The target is coenzyme PQQ synthesis protein D (PqqD) from Hathewaya histolytica, or possibly one domain of it. The site lies mainly on two helices and the loops leading into them, and it mixes aliphatic and aromatic side chains with charged ones. The binder is a 124-residue nanobody, numbered sequentially along the chain, as is the target. All structures and outcomes here come from computation, not from experiment.

Target sequence: MKRGNNIKRNDNFLLYVPHIKHKEWELRKGNIVLFFRHDKVIEKVMAWLFNKPTVTDIKLDKISSQVWLLIDDKKNILEIAEKIRENTKDNLEISSKRLILFLRYLCSKGWIYFTK

Starting nanobody: QVQLVESGGGLVQAGGSLRLSCAASERTLREYIIGWFRQAPGKEREFVAAISWSVGFTDYADSVKGRFTISRDNNKNTISLQMNSLKPEDTAVYYCAAFNPATLEYSAENADHWGQGTQVTVSS

Predicted complex (target, then binder):
């Protein structure tokens, strides 16, 4: 039951605790929006030259937003996965594989970090 | 700006194969999760498959598992959908879609960008 393939190596990662690092975000009508400021001199010149904003944002979908809100410096990835399954009823299956992909992406962007 | 261009659609007999391609910039393919959707006449767009270029993640709808394969083309800026053992039920307009990687639900409403679509017709 416990071991199907190389899942045991990934099982250790499920015990990691995520922590929010990117502090500029807000909740809008159930969606988390992350804000990114590009306000160094060179970025302002590029924004002016290419008619681009100096603040950009990324809107998380509703399920991703629920995961973001569950990042509380205490729950490990397994506990977050369990809470998401509880919250989504039977309409939506979010596999641990998708959750790990998502959280690894957030970490690669410097938006979160992990502790053991 | 993100642009997605599908190609490879056409008419094929049941049991046949087609290969669809979604062309985009290298930056787009690195920065987004790329998905294929399809829309049969009178139906809503439905998820077919998705790939993360950077980490090799793939996912498939149950209706196409074992018959369709999503992959990246090593020397091209394309994501391919190889469709084997085609059935008349696979007849649809196929769309390439891009999702922000911070997306857990691969639904039509969560896609950031869409291609124009390519028609696939499977005759009996």
């Amino acid at each position: 039951m416990k071991r199907g393939n190389n899942i045991k190596r990934n099982d250790n990662f499920l015990l990691y605790v995520p922590h929010i690092k990117h502090k500029e975000w807000e909740l809008r009508k159930g969606n988390i929006v992350l804000f990114f400021r590009h306000d160094k001199v060179i970025e302002k010149v590029m924004a002016w030259l290419f008619n681009k904003p100096t603040v950009t944002d990324i809107k998380l979908d509703k399920i991703s937003s629920q995961v973001w809100l569950l990042i509380d410096d205490k729950k490990n990835i397994l506990e977050i996965a369990e809470k998401i399954r509880e919250n989504t009823k039977d309409n939506l299956e979010i596999s641990s594989k998708r959750l790990i992909l998502f959280l690894r992406y957030l970490c690669s962007k410097g938006w979160i970090y992990f502790t053991k | 700006q993100v642009q997605l261009v599908e190609s490879g659609g056409g008419l094929v007999q049941a049991g046949g194969s087609l290969r669809l391609s979604c062309a985009a910039s290298e930056r787009t393919l690195r920065e987004y999760i790329i998905g294929w959707f399809r829309q049969a006449p009178g139906k809503e767009r439905e998820f077919v498959a998705a790939i993360s270029w950077s980490v090799g993640f793939t996912d498939y709808a149950d209706s196409v598992k074992g018959r369709f394969t999503i992959s990246r083309d090593n020397n091209k800026n394309t994501i391919s959908l190889q469709m084997n053992s085609l059935k008349p039920e696979d007849t649809a307009v196929y769309y390439c879609a891009a999702f922000n990687p911070a997306t857990l639900e691969y639904s039509a409403e969560n896609a950031d960008h869409w291609g124009q679509g390519t028609q696939v017709t499977v005759s009996s």

At the start, the nanobody's CDR2 lays Val55 and Phe57 against target Leu101, with Phe57 also reaching target Lys97 and Arg98, and its Asp59 forms a salt bridge with that arginine. In CDR3, Pro101 and Ala102 meet target Tyr105, Leu104 sits among target Ile63, Ile94, Leu99 and Phe102, and Tyr106 rests on target Arg98. Each mutant is compared with the parent, meaning the best design up to that point.

## Mutant 1

For the T103S variant, predicted binding to the target is essentially unchanged. Thr103 in CDR3 only grazes target Asp61, Ser64 and Phe102, and serine still grazes the first two. The missing methyl group apparently does little here. The parent stays.

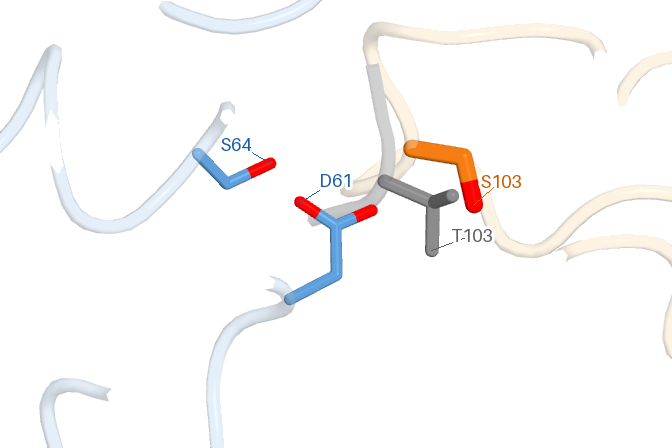
T103S beside target Asp61 and Ser64, with the old side chain in gray, the new one in orange and target residues in blue. Only one of the repeated predictions is pictured each time, with dashes for its possible hydrogen bonds; only those that persist from model to model count as bonds in the text.

## Mutant 2

D59N/L104Y/Y106L is predicted to bind far more loosely than the parent, and is dropped. The model cannot place it reliably. The edits remove the charge that pairs with target Arg98, take away the ring resting on that arginine, and put a bulky phenol in the leucine's hydrophobic niche. Any of these could be responsible.

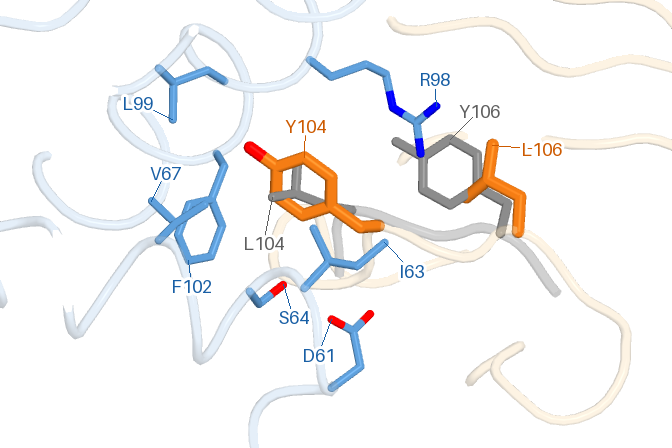
L104Y and Y106L with target Asp61, Ile63, Ser64, Arg98 and Phe102.

## Mutant 3

F57I/D59E/A102L seems to help binding in the model, and becomes the parent. Leu102 keeps alanine's backbone hydrogen bond to target Ser64 and its contact with target Tyr105, and extends to target Leu60 and Trp111, plausibly filling hydrophobic space that a methyl group leaves empty. In CDR2, Glu59 trades the salt bridge for a hydrogen bond to target Ser95 while lying along Lys97 and Arg98. Ile57 keeps target Lys97 and Leu101 but leaves Arg98. The gain belongs to the three edits together.

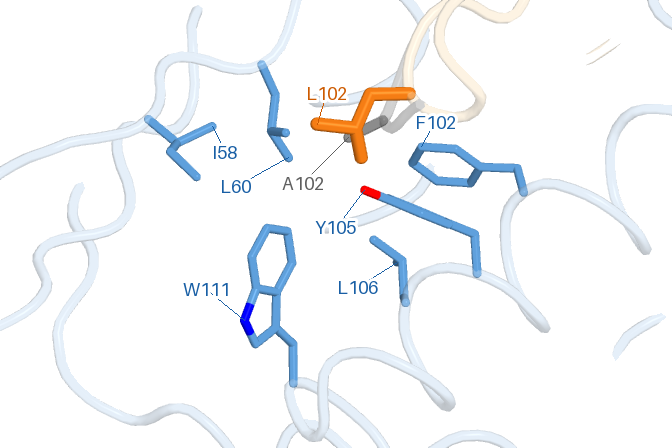
A102L among target Ile58, Leu60, Phe102, Tyr105, Leu106 and Trp111.

## Mutant 4

Engineered into the parent, S52D tightens predicted binding and is carried forward. Ser52 in CDR2 touches target Leu101, whereas aspartate has no steady partner. Elsewhere, the Leu104 backbone regains hydrogen bonds to target Asp61 and Ser64, and the Glu105 backbone gains one to Asp61, while a few contacts lapse, including that of Glu59 with target Ser95. The benefit may be indirect, through loop positioning or a negative charge facing a basic helix.

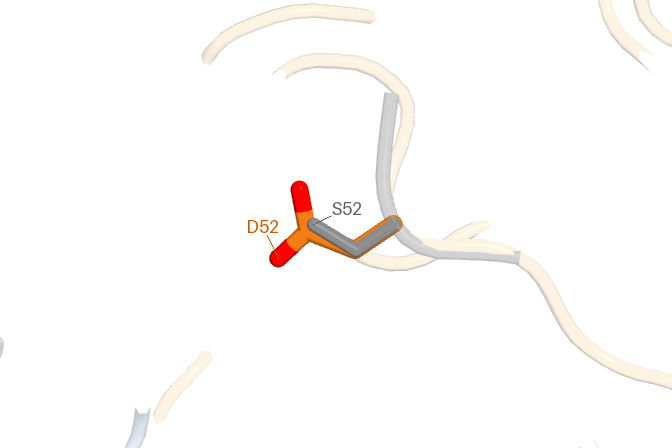
S52D, with the old binder laid onto the new pose and no target residue near enough to draw.

## Mutant 5

With L104P/Y106F/N110E, binding probably deteriorates sharply, so the parent stands. No dependable pose emerges. Leu104 in the parent contacts target Ile63 and Phe102 and hydrogen bonds through its backbone to target Asp61, Ser64 and Arg98. Proline lacks a backbone NH and constrains the loop, making it a natural suspect. However, Phe106 also loses a hydroxyl, and Glu110 puts an acid where asparagine brushes target Asp61.

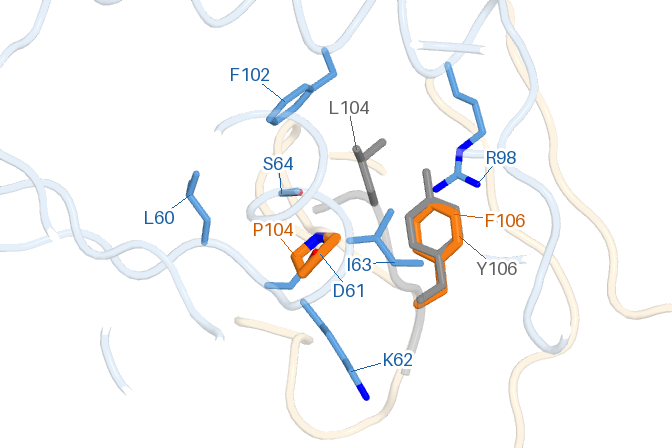
L104P and Y106F laid onto the earlier pose, with target Asp61, Ile63, Ser64, Arg98 and Phe102.

## Mutant 6

L102M/L104I is probably much looser than the parent and is set aside. Met102 keeps all of the leucine's contacts and adds target Ile58. Ile104 still meets target Ile63 and Phe102 and adds Ile94, but the backbone hydrogen bonds at that position disappear. Branching next to the backbone may disturb the loop, though a cost from the more flexible methionine cannot be excluded.

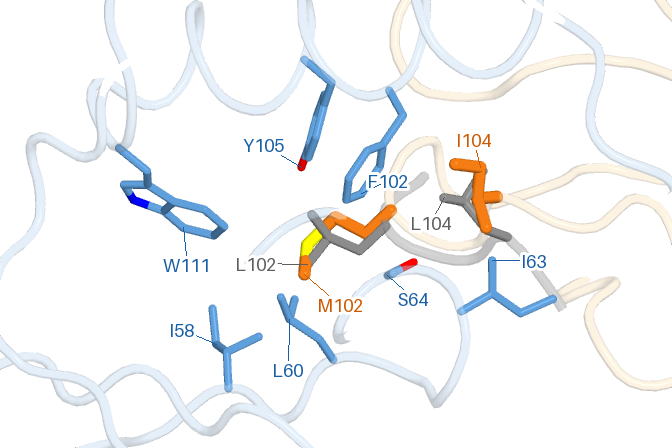
L102M and L104I with target Ile58, Leu60, Ile63, Ser64, Phe102, Tyr105 and Trp111.

## Mutant 7

P101V/T103Q seems to hurt predicted binding and is not kept. Val101 retains proline's contact with target Tyr105, Gln103 settles against target Asp61, and both make backbone hydrogen bonds to target Arg98. That arginine, however, loses Tyr106, the Leu104 backbone and a salt bridge that Glu59 makes in the current parent. The new contacts may simply not repay the old ones.

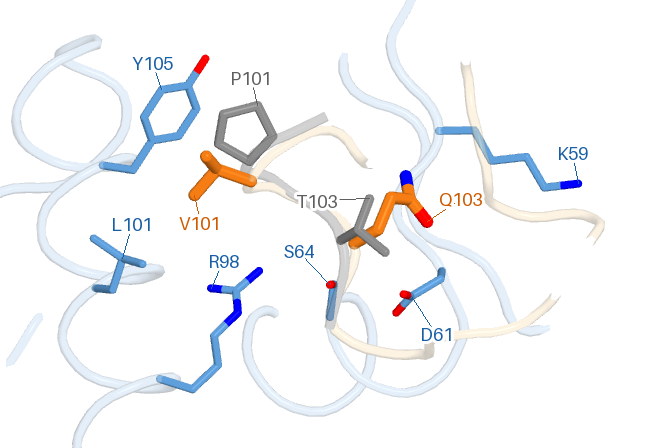
P101V and T103Q with target Asp61, Ser64, Arg98, Leu101 and Tyr105.

## Mutant 8

Introducing V55Y/P101G/E105S loosens predicted binding, and the parent is retained. The pose shifts. Tyr55 lies on target Arg104 instead of Leu101, Gly101 gives up target Tyr105 for a backbone bond to Arg98, and Ser105 loses glutamate's contacts with target Asp61 and Ile63. Leu102 also comes away from target Phe102 and Trp111. Poorer hydrophobic packing is a plausible cost, but it cannot be assigned to one edit.

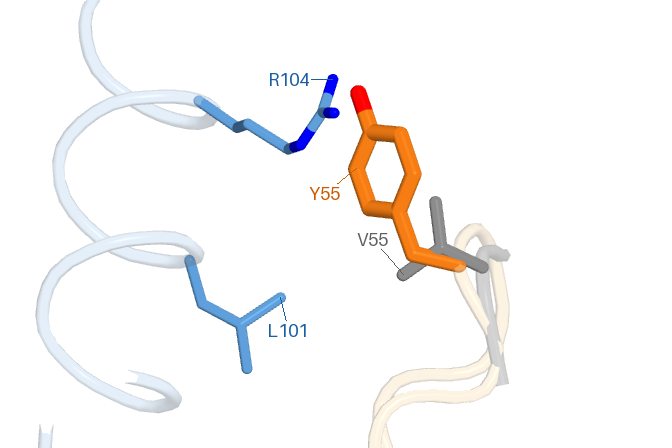
V55Y with target Leu101 and Arg104, the old binder laid onto the new pose.

## Mutant 9

For the L104S/Y106K variant, binding probably deteriorates severely, and it is discarded. Its position on the target is uncertain. Serine is too small and polar to replace leucine's packing against target Ile63 and Phe102, and lysine brings a positive charge to a position facing target Arg98. Both could contribute.

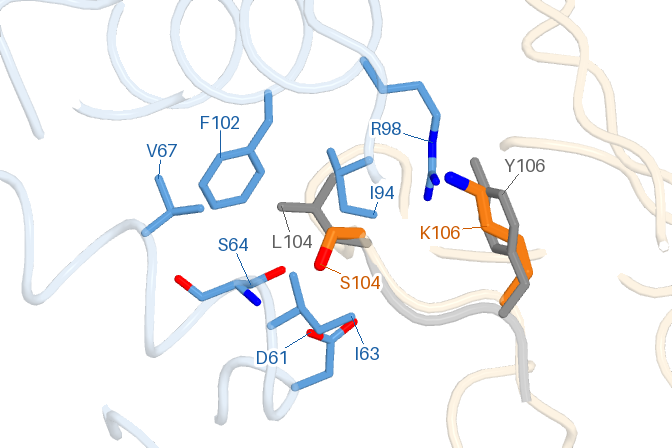
L104S and Y106K laid onto the earlier pose, with target Ile63, Ser64, Val67, Ile94, Arg98 and Phe102.

## Mutant 10

Y106R is probably far looser than the parent, which stays in place. Like tyrosine, the new arginine lies against target Arg98, but it sets two positive charges side by side. Leu102 also loses contact with target Phe102. Because the edit stands alone, the cost belongs to position 106, with repulsion the likeliest explanation.

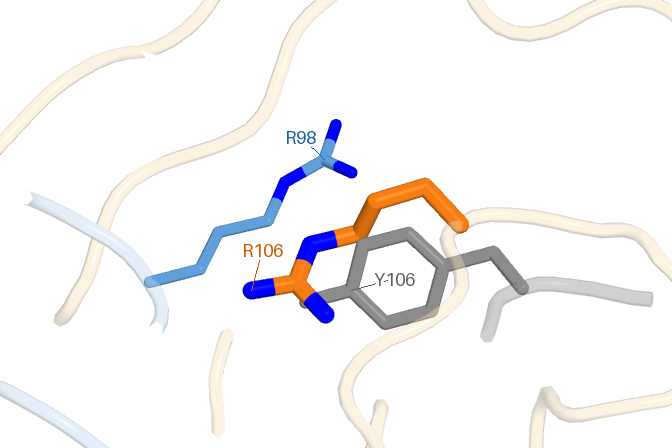
Y106R next to target Arg98.

## Mutant 11

V55N/L104E appears to hurt binding badly in the model and goes no further. The nanobody adopts a different pose, in which Glu104 forms a salt bridge with target Arg104 and a backbone bond with target Arg9. Asn55 leaves target Leu101 and only skims Asp11. Two hydrophobic contacts have been made polar, and the new salt bridge apparently cannot compensate.

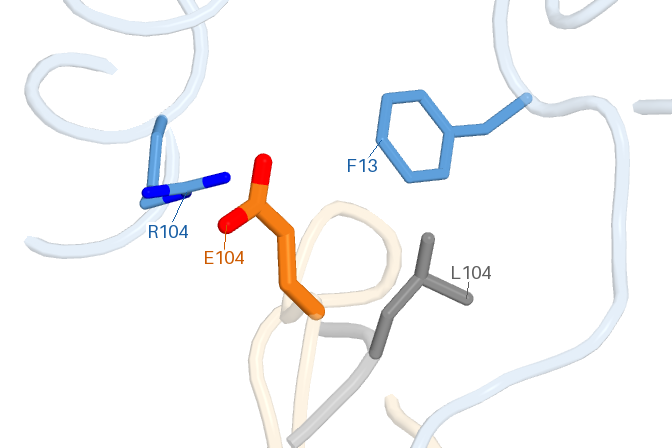
L104E with target Phe13 and Arg104, the old binder laid onto the new pose.

## Mutant 12

Built into the parent, P101K/L104H greatly loosens predicted binding and is dropped. The model settles on no trustworthy pose. Lysine replaces the rigid proline on target Tyr105, and histidine puts a flat, polar ring where leucine meets target Ile63 and Phe102. Earlier mutants make position 104 the stronger suspect, without isolating it.

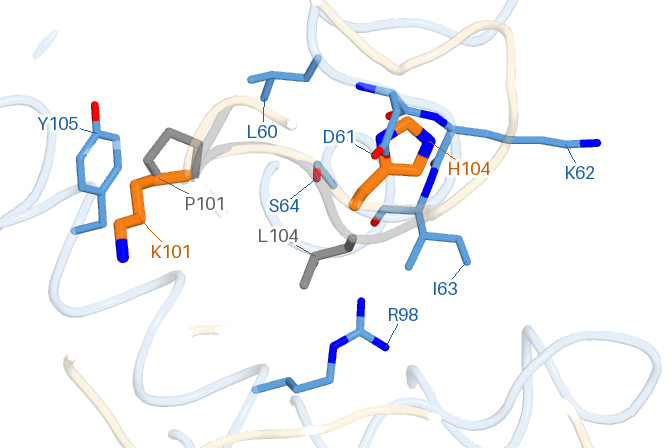
L104H and P101K laid onto the earlier pose, with target Asp61, Ile63, Ser64, Arg98 and Tyr105.

## Mutant 13

For the E31N/A111V variant, binding probably improves, and it becomes the parent. Glu31 in CDR1 has no lasting contact, while the shorter, neutral asparagine rests on target Tyr105. Position 111 in CDR3 has no steady contact as either residue, so any effect there is presumably indirect. Ile33, framework Phe47 and Asp52 pick up target Arg98, Leu92 and Leu101, respectively.

The arginine loses the same three contacts as in mutant 7, including the Glu59 salt bridge. Their loss alone therefore cannot explain that earlier result.

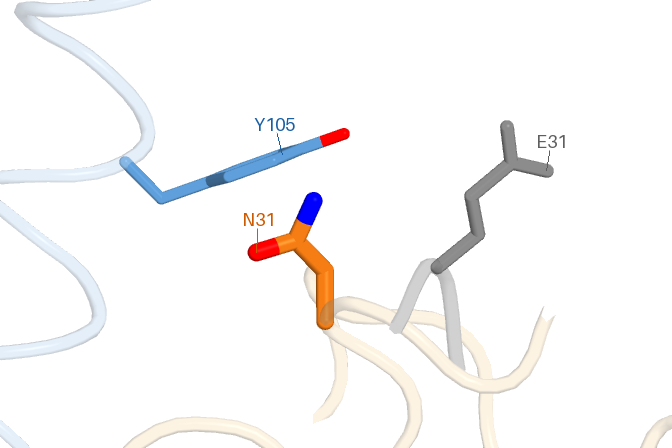
E31N beside target Tyr105.

## Mutant 14

D52S/E59D/L102A is probably much looser than the parent, so these three reversions to starting residues are not kept. Ala102 holds its backbone bond to target Ser64 and still touches Tyr105, but loses Leu60, Phe102 and Trp111. Asp59 seems too short for the hydrogen bonds that Glu59 now makes to target Ser95, and Ser52 scarcely reaches target Leu101. This supports the earlier edits as a group.

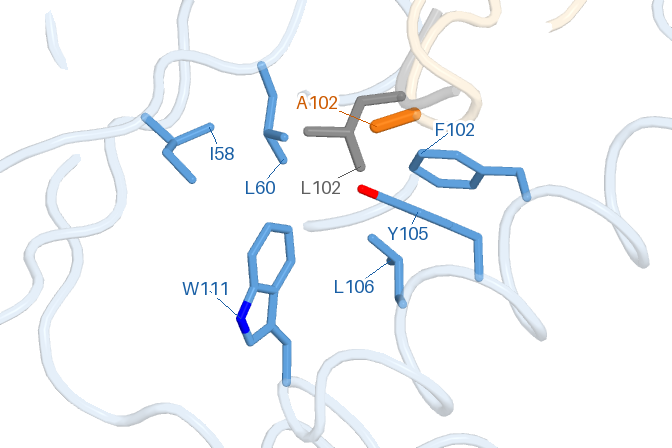
L102A among target Ile58, Leu60, Phe102, Tyr105, Leu106 and Trp111.

## Mutant 15

T103S/L104I seems to hurt predicted binding severely, and the parent stands. Ser103 keeps threonine's backbone bond to target Arg98 and adds a hydrogen bond to Asp61. Ile104 bonds to target Arg98 and keeps much of the packing, but loses Val67 and the backbone bonds to Asp61 and Ser64. Since T103S alone is neutral in an earlier parent, and L104I also features in mutant 6, the isoleucine is the likely cause.

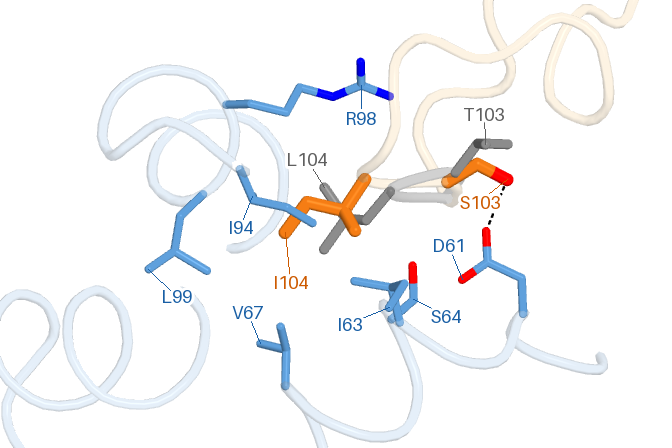
L104I and T103S with target Asp61, Ile63, Ser64, Val67, Ile94, Arg98 and Leu99.

## Mutant 16

On its own, L102F greatly loosens predicted binding and is set aside. No reliable pose is found. The parent's leucine fits among target Leu60, Phe102, Tyr105 and Trp111, and a rigid benzyl group may be too large for that space. Hydrophobicity alone does not appear sufficient.

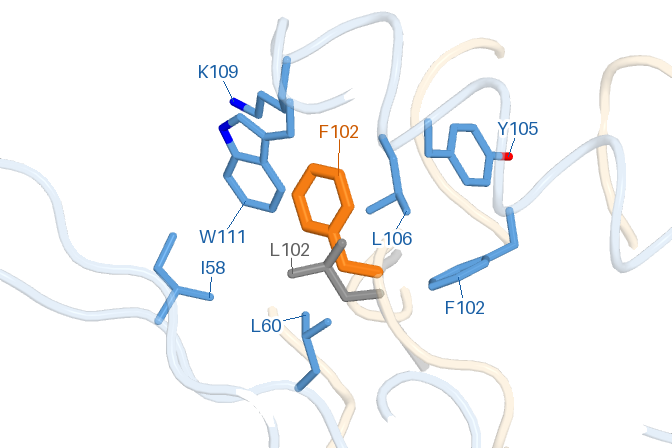
L102F with target Leu60, Phe102, Tyr105, Leu106, Lys109 and Trp111.

## Mutant 17

With I33Q/L104G, binding probably deteriorates steeply, leaving the parent unchanged. The model cannot seat this mutant with confidence. Glycine removes the side chain that meets target Ile63, Val67, Ile94 and Phe102, and may make CDR3 floppier. Glutamine also replaces the CDR1 isoleucine lying on target Arg98, so the effects cannot be separated.

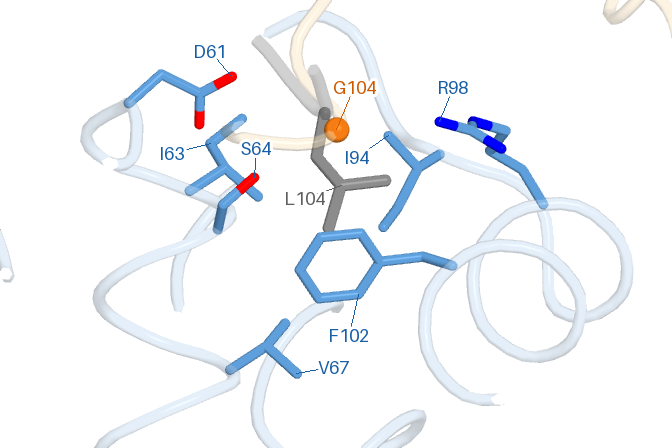
L104G laid onto the earlier pose, with target Ile63, Ser64, Val67, Ile94, Arg98 and Phe102.

## Mutant 18

P101R is probably indistinguishable from the parent in binding, and is not adopted. Arginine keeps the contact with target Tyr105 but loses proline's backbone bond to Arg98. The Glu59 salt bridge returns, while Ile33, Phe47 and Asp52 lose their contacts, and these changes may roughly cancel. Tolerance of a long cation here further implicates His104 in mutant 12.

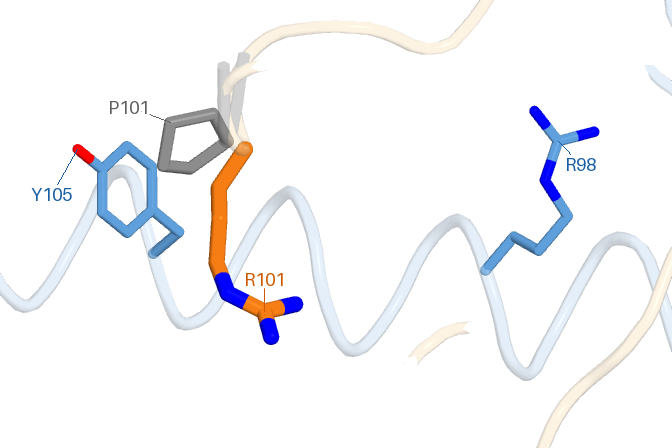
P101R with target Arg98 and Tyr105.

## Mutant 19

L102I/T103D appears to hurt predicted binding heavily and is discarded. No convincing pose results. Isoleucine moves the branch toward the backbone, which may spoil the fit against target Leu60 and Trp111. Aspartate replaces a threonine whose backbone bonds to target Arg98, and brings a negative charge near target Asp61. Either edit could be responsible.

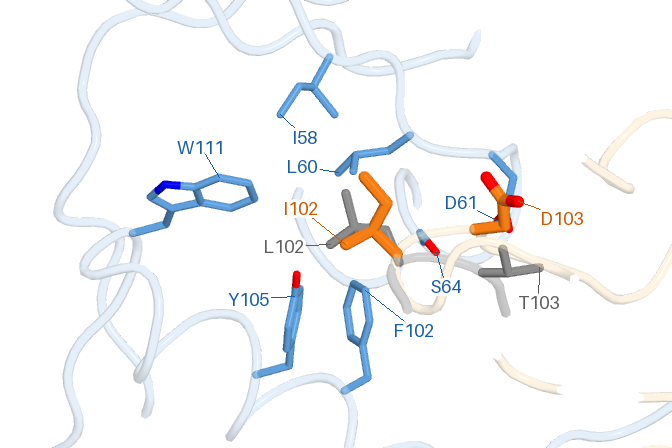
L102I and T103D laid onto the earlier pose, with target Leu60, Asp61, Ser64, Phe102, Tyr105 and Trp111.

## The resulting design

The best design overall is mutant 13, which carries E31N/S52D/F57I/D59E/A102L/A111V. It is predicted to bind far better than the starting nanobody, with a confidently modelled interface.

Final nanobody: QVQLVESGGGLVQAGGSLRLSCAASERTLRNYIIGWFRQAPGKEREFVAAIDWSVGITEYADSVKGRFTISRDNNKNTISLQMNSLKPEDTAVYYCAAFNPLTLEYSAENVDHWGQGTQVTVSS

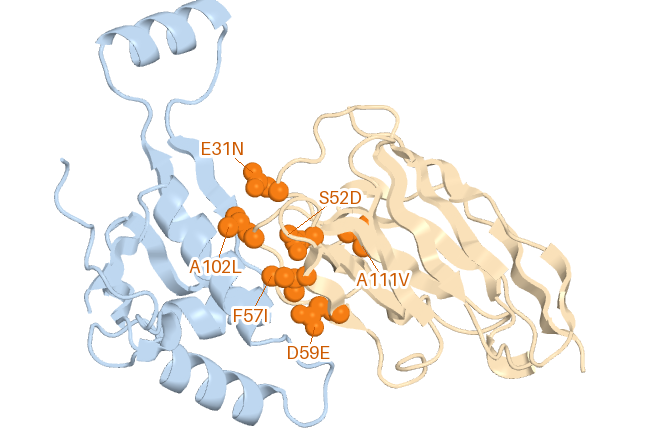
The whole final complex, with the target in pale blue, the binder in pale orange and side chains that differ from the start as orange spheres.

## What this target wants

The predictions favor two leucines in CDR3. Leu102 fills the space among target Leu60, Phe102, Tyr105 and Trp111, while Leu104 sits against target Ile63, Val67, Ile94 and Phe102. Both backbones hydrogen bond to target Ser64, and that of Leu104 also bonds to Asp61. Shape seems to matter as much as hydrophobicity: phenylalanine at 102 is strongly disfavored, and every mutant that replaces Leu104 fares far worse, even with isoleucine, although each carries other edits too.

Around target Arg98, the predictions favor Tyr106, which hydrogen bonds to it in the final model, with Ile33 and Ile57 packed alongside. They also favor acidic residues in CDR2: Asp52, and Glu59 reaching to target Ser95. A salt bridge to the arginine appears optional. Asn31 on target Tyr105 and Val111 are supported only as a pair.

Binder positions 101 and 103 allow some latitude, tolerating arginine and serine, respectively, with no predicted gain. The predictions argue against a positive charge at 106, against shrinking or enlarging the two leucines, and against accepting new polar contacts at the expense of their packing and backbone hydrogen bonds.